An arginine-rich protein surface asks a binder to accommodate exposed positive charge while covering the nonpolar patches nearby. This site on ArsR2, an arsenic resistance transcriptional regulator from Gammaproteobacteria, posed that problem to a helical minibinder of 72 residues. Every structure and binding outcome here was a computational prediction, not a measured result.

Target sequence: MNPSLLFKCLSDETRLLSTLLIYTENELCVCELMEALDDSQPKISRHLAQLRSCGLLADRRDRQWVYYRLHPDLGSWVHEILATTAGAEKERLSQALDKLHVMQCRPQSCA

Starting binder: MSAAEAFKRFKEKHARILKEVLKEMKRPDMQSPKLKAAFAEIFRDYVPQQLAILKFMLKNGASDEELDEFLQ

Modelled complex:
């Protein structure tokens, strides 16, 4: 991962917000991202495929649940950029997090 | 609603979602075989998760309104 690749990977609004949400929550599944961003499964899944392909995200499996997290090999400079960006996007993140936190059936509560 | 009706609507919903998945795979920025494979994998993983949620809702007596919202 280099800065040019990172910024290219984050040049889409949905990819940026998805990444910031995952950074904030540590890991999220597709259904949680759909709820937080109020977006469709095909579009969220396309963006997750792109984020995984660029090396920004990795997946973790727990029984039938698949969670997306920041790739474990990312350097601290990436985390610093994401932290700064999350601060700049605080209002939009707060609105998305509110939707996520009132979700009736998150994976852990439906297991 | 009955479990049979819920599962029928689940299948219908995910058939519609599959059509949208195929449209998304045709986008110019999705033409790499690696991206297509990753996207297909993510969709294949999603459907069993949604089925598990439906089974949980049915087992725990979810209302018709809750089931309608989930299955729309």
């Amino acid at each position: 991962m280099n800065p040019s690749l990172l910024f290219k990977c984050l040049s889409d609004e949905t990819r940026l917000l998805s990444t910031l949400l995952i950074y904030t929550e540590n890991e999220l599944c597709v259904c949680e991202l759909m709820e937080a961003l109020d977006d469709s499964q095909p579009k969220i899944s396309r963006h997750l495929a792109q984020l995984r392909s660029c090396g920004l995200l990795a997946d973790r499996r727990d029984r039938q649940w698949v969670y997306y997290r920041l790739h474990p090999d990312l350097g601290s400079w990436v985390h610093e950029i994401l932290a700064t960006t999350a601060g700049a996007e605080k209002e939009r993140l707060s609105q998305a997090l509110d939707k996520l936190h009132v979700m009736q059936c998150r994976p852990q509560s439906c297991a | 609603m009955s479990a049979a009706e819920a599962f029928k609507r689940f299948k219908e919903k995910h058939a519609r979602i599959l059509k949208e998945v195929l449209k998304e795979m045709k986008r110019p920025d999705m033409q790499s075989p690696k991206l297509k494979a990753a996207f297909a994998e993510i969709f294949r993983d999603y459907v069993p998760q949604q089925l598990a949620i439906l089974k949980f809702m049915l087992k725990n007596g979810a209302s018709d309104e809750e089931l309608d919202e989930f299955l729309q």

At the start, the binder's first helix lay against target Pro42, and the following loop met target Arg46 and Gln50. Its second helix ran across target Ser45 and Ala49, past Arg61 and Trp65, to the target's C-terminal tail. Each candidate was made from the best design so far and compared with it.

The first candidate had tryptophan in place of Arg27, glutamine in place of Met30 and arginine in place of Tyr46. It ranked far lower. Binder Arg27 and Met30 had rested against target Arg46, and binder Tyr46 against target Val30, Met34 and Gln41, but the variant could not be placed reliably. Bringing a charge onto that partly nonpolar patch was one plausible cost.

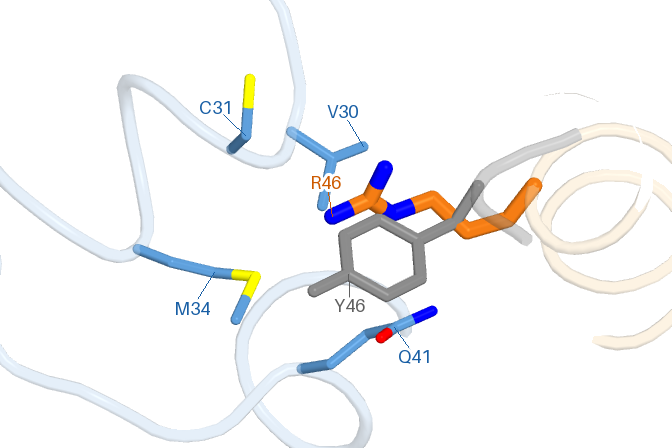
Arginine in place of Tyr46 near target Val30, Cys31, Met34 and Gln41, with the old side chain gray, the new one orange and target residues blue. In every panel, a dashed line is a polar contact in that particular model; the description keeps to bonds found in a majority of the models.

With tryptophan in place of Glu24, aspartate in place of Met30 and asparagine in place of Lys34, computed binding went down sharply. No dependable arrangement emerged. Binder Glu24, on the first helix, had formed a salt bridge with target Arg46, which tryptophan cannot do. Losing the methionine's packing may have added to the damage, whereas Lys34 had lacked a regular target partner.

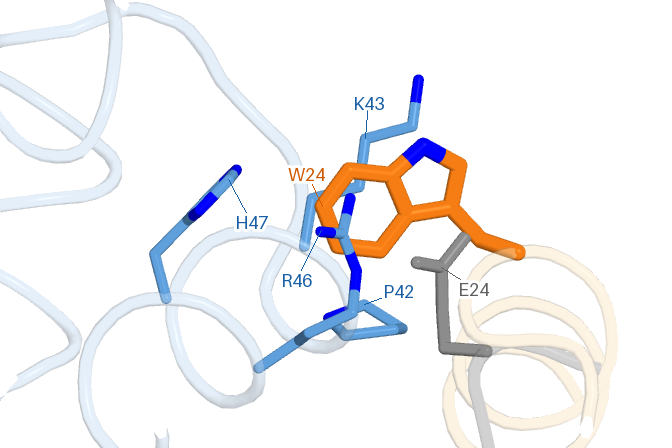
An overlay of tryptophan in place of Glu24, near target Pro42, Lys43, Arg46 and His47.

Next came glutamate in place of Asp45 and valine in place of Ile53, and the predicted effect was strongly negative. Both second-helix edits were chemically conservative. Glutamate kept the salt bridge to target Arg61 but left Val66, while the shorter valine only grazed target Trp65 and lost Cys105. Binder Glu41 also lost its bridge to target Arg61, suggesting that side-chain length mattered here.

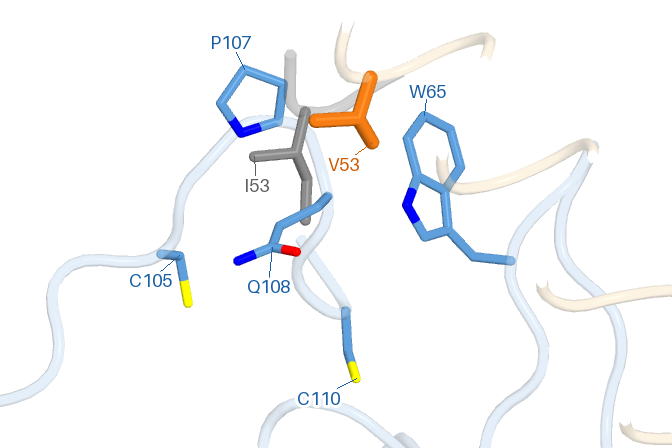
Valine in place of Ile53, beside target Trp65, Cys105 and Cys110.

A candidate with histidine in place of Phe39 and arginine in place of Phe56 ranked higher, and both edits were carried forward. On the second helix, Phe39 had simply leaned on target Pro42, Ser45 and Arg46. Histidine retained a flat ring and added hydrogen bonds to target Ser45 and the backbone of Pro42 and Arg46. Binder position 56 exchanged target Cys105 and Cys110 for the terminal Ala111. The hydrogen bonds offered an attractive explanation, although neither edit was tested alone.

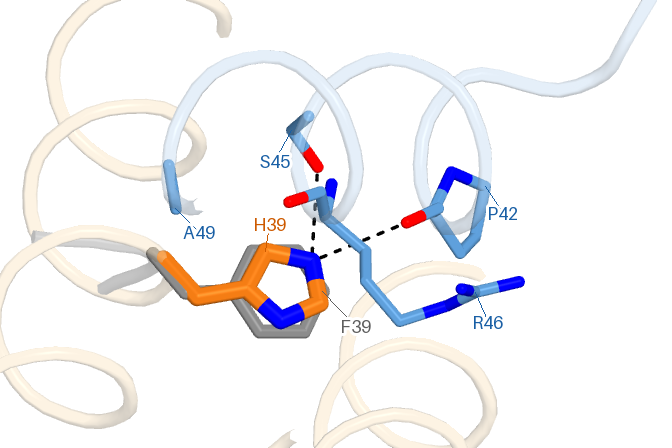
Histidine in place of Phe39, among target Pro42, Ser45, Arg46 and Ala49.

Glutamine in place of Asp29, tryptophan in place of Glu41 and isoleucine in place of Tyr46 made a candidate far inferior by the score. Its position on the target was uncertain. The edits removed acids that had paired with target Arg46, Arg52 and Arg61, along with the ring covering target Val30 and Met34, so either charge or shape could have been responsible.

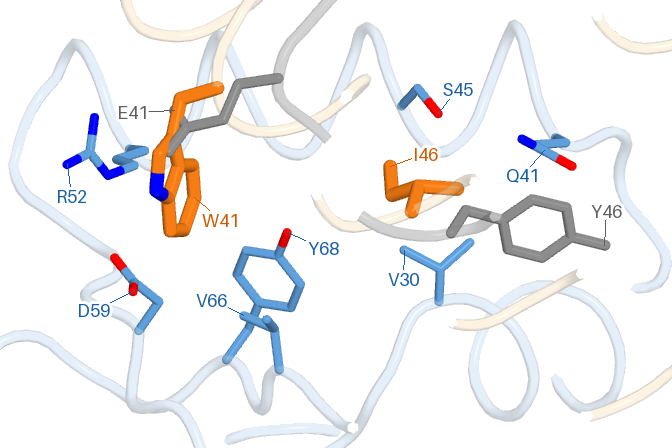
Isoleucine in place of Tyr46 and tryptophan in place of Glu41, with target Val30, Gln41, Arg52 and Tyr68.

With isoleucine in place of Asp29 and aspartate in place of Asn60, computed binding went down steeply. From the binder's loop, Asp29 had formed a salt bridge with target Arg46 and hydrogen bonds with Gln50; isoleucine merely brushed Gln50. Binder position 60 had no lasting target contact either way, making the lost polar interactions the likelier cause.

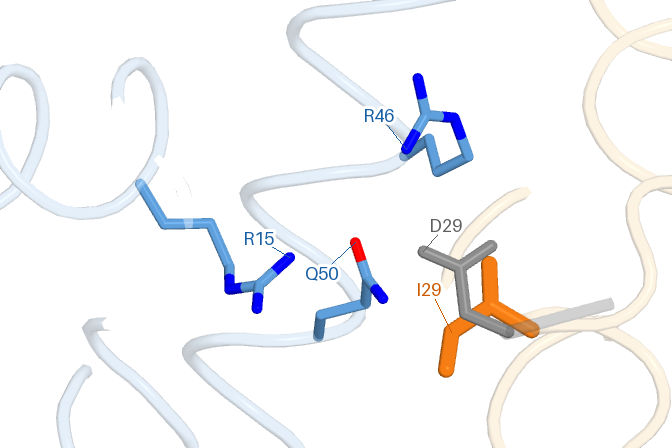
Isoleucine in place of Asp29, near target Arg15, Arg46 and Gln50.

The next candidate carried glutamine in place of Arg27, threonine in place of Asp29 and tryptophan in place of Ile42. It ranked much lower, with no trustworthy placement. Binder Ile42 had nestled among target Ser45, Leu48, Ala49 and Tyr68, where tryptophan was perhaps too bulky, though the loop aspartate was also gone again.

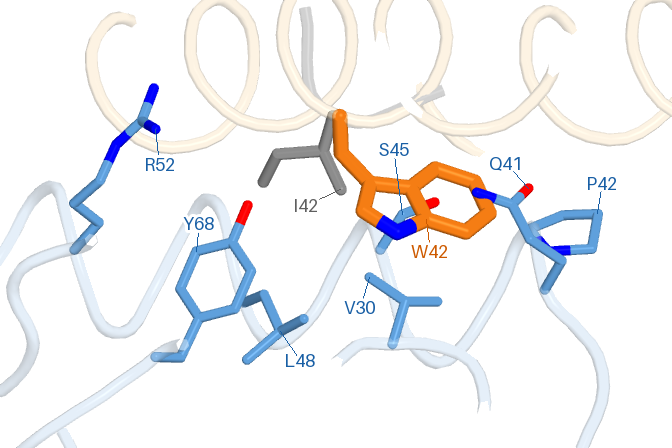
An overlay of tryptophan in place of Ile42, near target Ser45, Leu48 and Tyr68.

For phenylalanine in place of His39 and methionine in place of Arg56, the predicted effect was negative. Phenylalanine recovered its original packing but could not reproduce histidine's hydrogen bonds. Methionine gave up target Ala111 and scarcely reached Cys110. This supported the earlier pair of edits without separating their contributions.

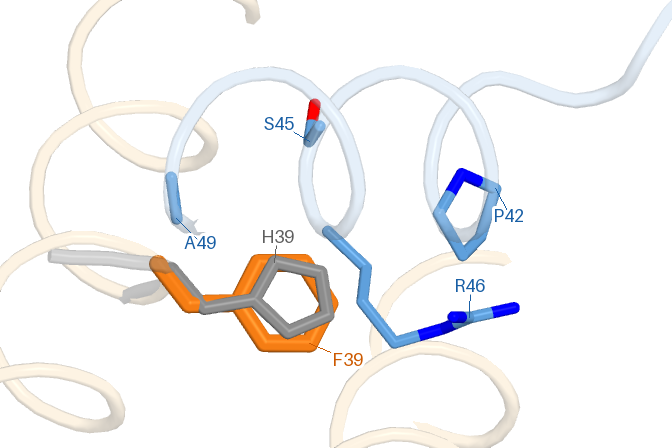
Phenylalanine in place of His39, beside target Pro42, Ser45, Arg46 and Ala49.

Histidine in place of Met25 and phenylalanine in place of Tyr46 proved superior by the score, giving a new best design so far. Without its hydroxyl, the ring at binder position 46 kept target Val30, Met34 and Gln41 and added Cys31, plausibly suiting this largely nonpolar patch. Position 25, on the binder's first helix, made no consistent target contact but could have acted indirectly. The gain came despite binder Asp29 losing its salt bridge to target Arg46.

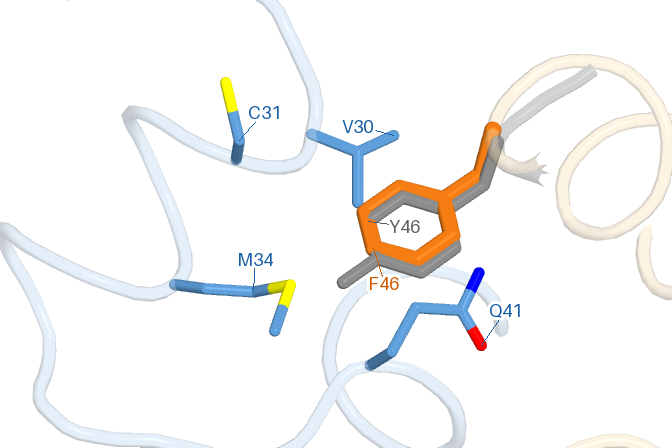
Phenylalanine in place of Tyr46, against target Val30, Cys31, Met34 and Gln41.

With glycine in place of Glu20 and glutamine in place of Ile53, the candidate ranked far lower. It had no reliable binding geometry. Binder Glu20 had touched target Pro42, and Ile53 had covered target Trp65 and Cys105. Glycine can loosen a helix and glutamine is more polar than isoleucine, so both were suspects.

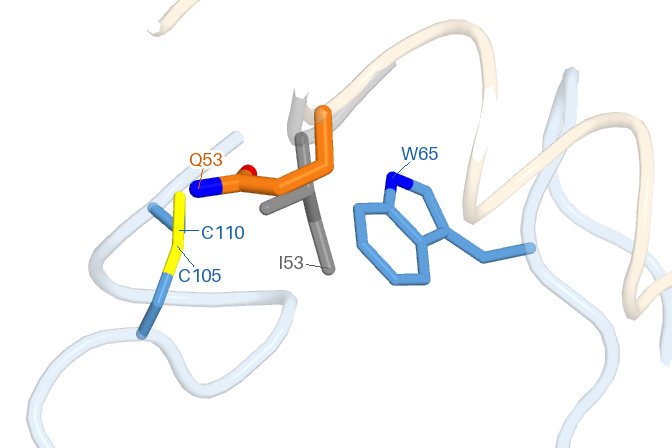
An overlay of glutamine in place of Ile53, near target Trp65, Cys105 and Cys110.

Alanine in place of Glu5, together with glutamine in place of Ile53, had a large negative predicted effect. Again the complex was poorly defined. Because binder Glu5 had no steady partner on the target, suspicion fell on the loss of isoleucine's packing against target Trp65 and Cys105.

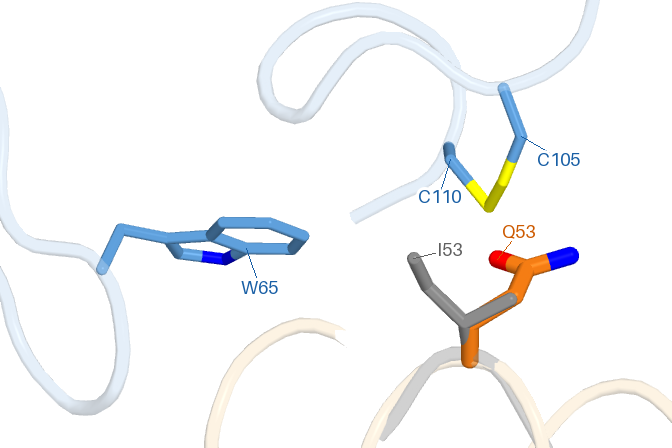
Target Trp65, Cys105 and Cys110, with glutamine in place of Ile53 superimposed.

Aspartate in place of Arg27 and leucine in place of His39 sent computed binding far down. The aspartate turned a like-charge encounter with target Arg46 into a salt bridge, and other bridges appeared nearby. Leucine, however, touched only target Ser45 and lacked histidine's hydrogen bonds, while binder Ile42 lost target Tyr68 and binder Asp29 lost its hydrogen bond to target Gln50. Extra charge pairs apparently could not offset a poorer central fit.

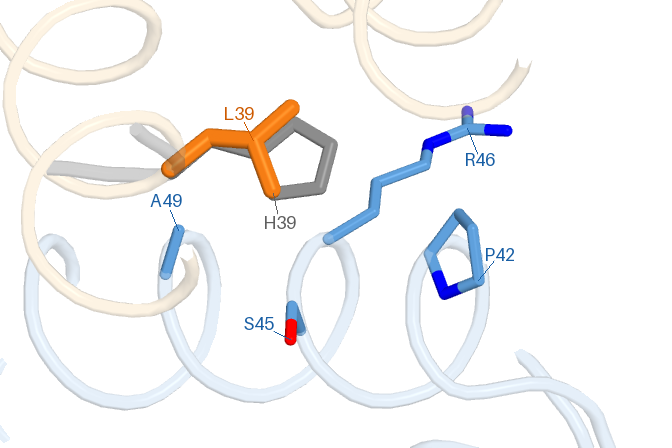
Leucine in place of His39, among target Pro42, Ser45, Arg46 and Ala49.

A candidate with isoleucine in place of Asp29 and arginine in place of Phe43 was greatly inferior by the score. It found no convincing position on the target. Isoleucine could not supply aspartate's hydrogen bond to target Gln50. Binder Phe43 had only skimmed target Gln41, but another positive charge near this basic surface may have been unwelcome.

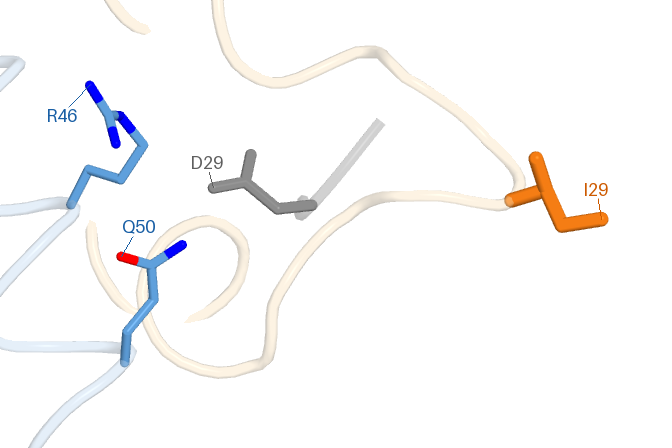
An overlay of isoleucine in place of Asp29, beside target Arg46 and Gln50.

Then came leucine in place of Glu41 and tyrosine in place of Asp45, which ranked much lower. The two acids had between them bridged target Arg52 and Arg61. The binder now sat differently, with both new side chains against target Ile81 and Thr84, suggesting that the acids together had helped specify the original site.

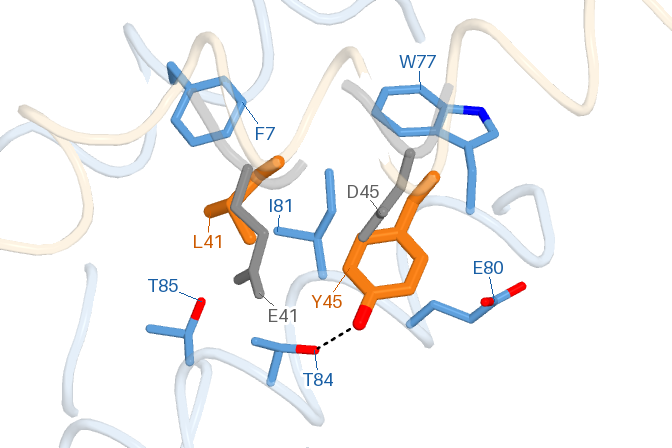
An overlay of tyrosine in place of Asp45 and leucine in place of Glu41, with target Phe7, Trp77, Ile81 and Thr84.

With glycine in place of Lys11 and glutamine in place of Ile53, computed binding went down a long way. The binder adopted another arrangement, in which Gln53 had no persistent contact to replace isoleucine's hold on target Trp65 and Cys105. Binder position 11 was off the interface before and after.

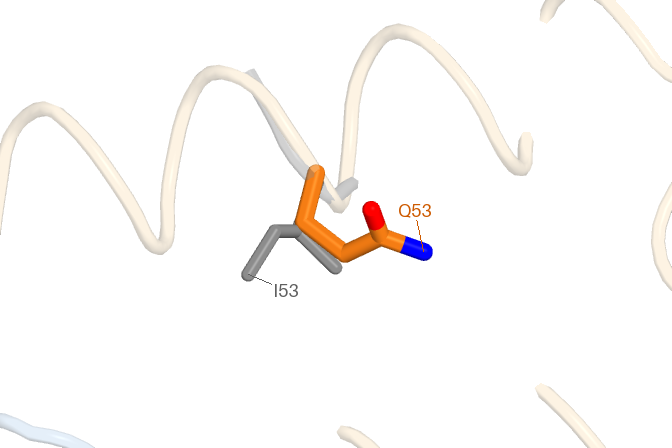
An overlay of glutamine in place of Ile53, with no target residue near enough to draw.

The following candidate combined leucine in place of Ala40, threonine in place of Pro48 and glutamine in place of Ile53. The predicted effect was positive, and all three were kept. Binder Gln53 lay against target Cys110 instead of Trp65 and Cys105. Binder Pro48 had grazed target Gln64, while neither Thr48 nor Leu40 steadily engaged the target. The contacts did not explain the gain. Removing a mid-helix proline may have changed the second helix enough to accommodate a glutamine previously seen only in much poorer candidates.

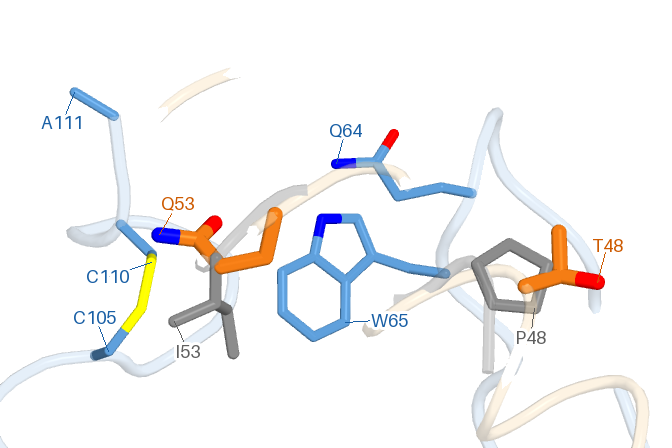
Glutamine in place of Ile53 and threonine in place of Pro48, near target Gln64, Trp65, Cys105 and Cys110.

Leucine in place of His39 and asparagine in place of Arg56 were far inferior by the score. Leucine again forfeited histidine's hydrogen bonds, and binder Ile42 again lost target Tyr68. Binder Arg56 had by now been hydrogen-bonding to the backbone of target Ala111, which the shorter asparagine did not engage. Either edit could have contributed.

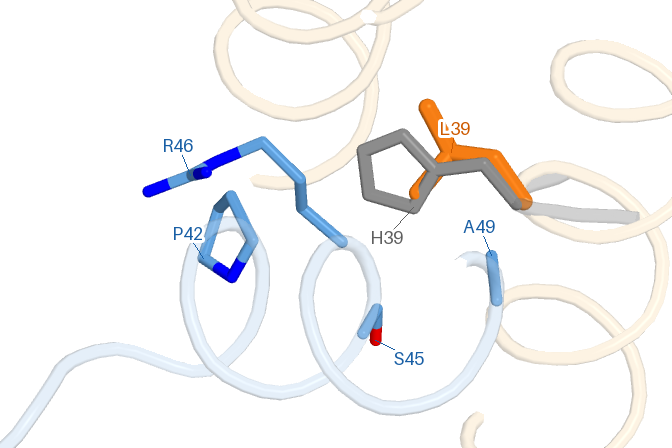
Target Pro42, Ser45, Arg46 and Ala49 around leucine in place of His39.

Arginine in place of Glu41 and tyrosine in place of Phe46 left computed binding about the same, and neither was kept. Salt bridges to target Arg52 and Arg61 gave way to a like charge beside Arg61, a tolerance the contacts did not account for. Tyrosine touched the same target residues as phenylalanine, including Cys31, which weakened the case that removing the hydroxyl had driven the earlier gain.

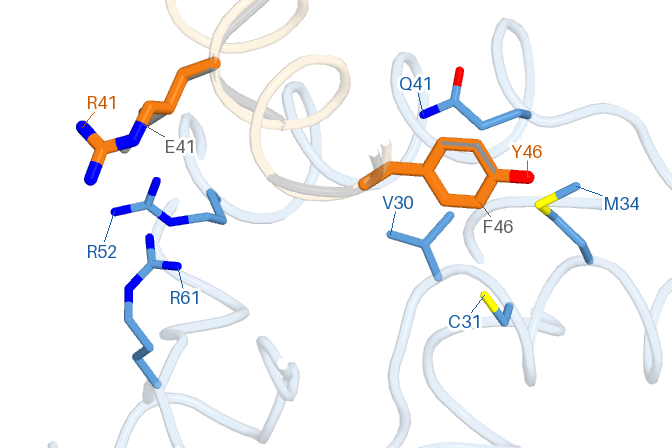
Tyrosine in place of Phe46 and arginine in place of Glu41, with target Val30, Cys31, Met34, Arg52 and Arg61.

A candidate with glycine in place of Lys11, glycine in place of Glu20 and alanine in place of Glu69 ranked about level, leaving the best design so far unchanged. Binder Gly20 retained faint contact with target Pro42, and the other two positions stayed off the interface. Tolerance of both glycines pointed toward Gln53 as the earlier liability, while Pro48 and Ala40 were still present.

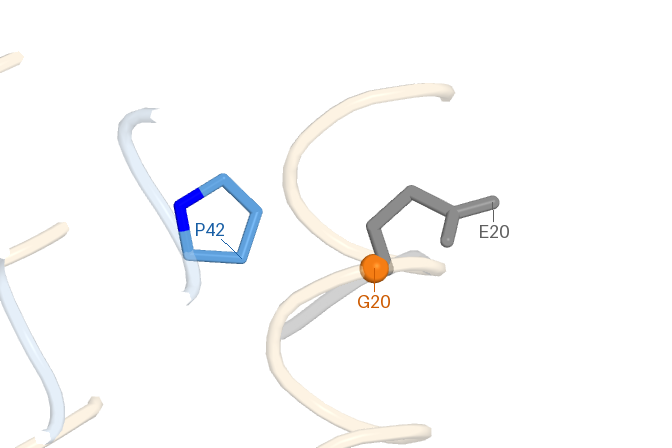
Glycine in place of Glu20, beside target Pro42.

The best design overall carried His25, His39, Leu40, Phe46, Thr48, Gln53 and Arg56. It ranked far higher than the start, and its interface was predicted with confidence.

Final binder: MSAAEAFKRFKEKHARILKEVLKEHKRPDMQSPKLKAAHLEIFRDFVTQQLAQLKRMLKNGASDEELDEFLQ

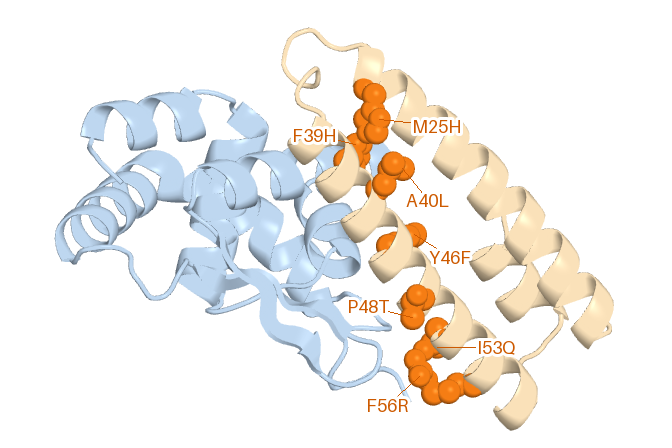
The final complex, with the target pale blue, the binder pale orange and side chains that differ from the start as orange spheres.

The predictions favored an interface carried mainly by the binder's second helix. It offered a hydrogen-bonding histidine at 39 to target Ser45 and the nearby backbone, a compact hydrophobic residue at 42 to target Leu48 and Tyr68, and phenylalanine or tyrosine at 46 to target Val30 and Met34. Toward the target's tail, they favored arginine at binder position 56, and accepted glutamine at 53 only alongside Leu40 and Thr48.

Around that center, the favored designs kept binder Glu24 facing target Arg46, Asp29 facing target Gln50 and Asp45 facing target Arg61, while binder Glu41 appeared more negotiable. Since edits always came in groups, the cautions remained inferences: the predictions disfavored leucine at 39, great bulk at 42, arginine or isoleucine at 46, replacing Asp29, and removing the acids at 41 and 45 together.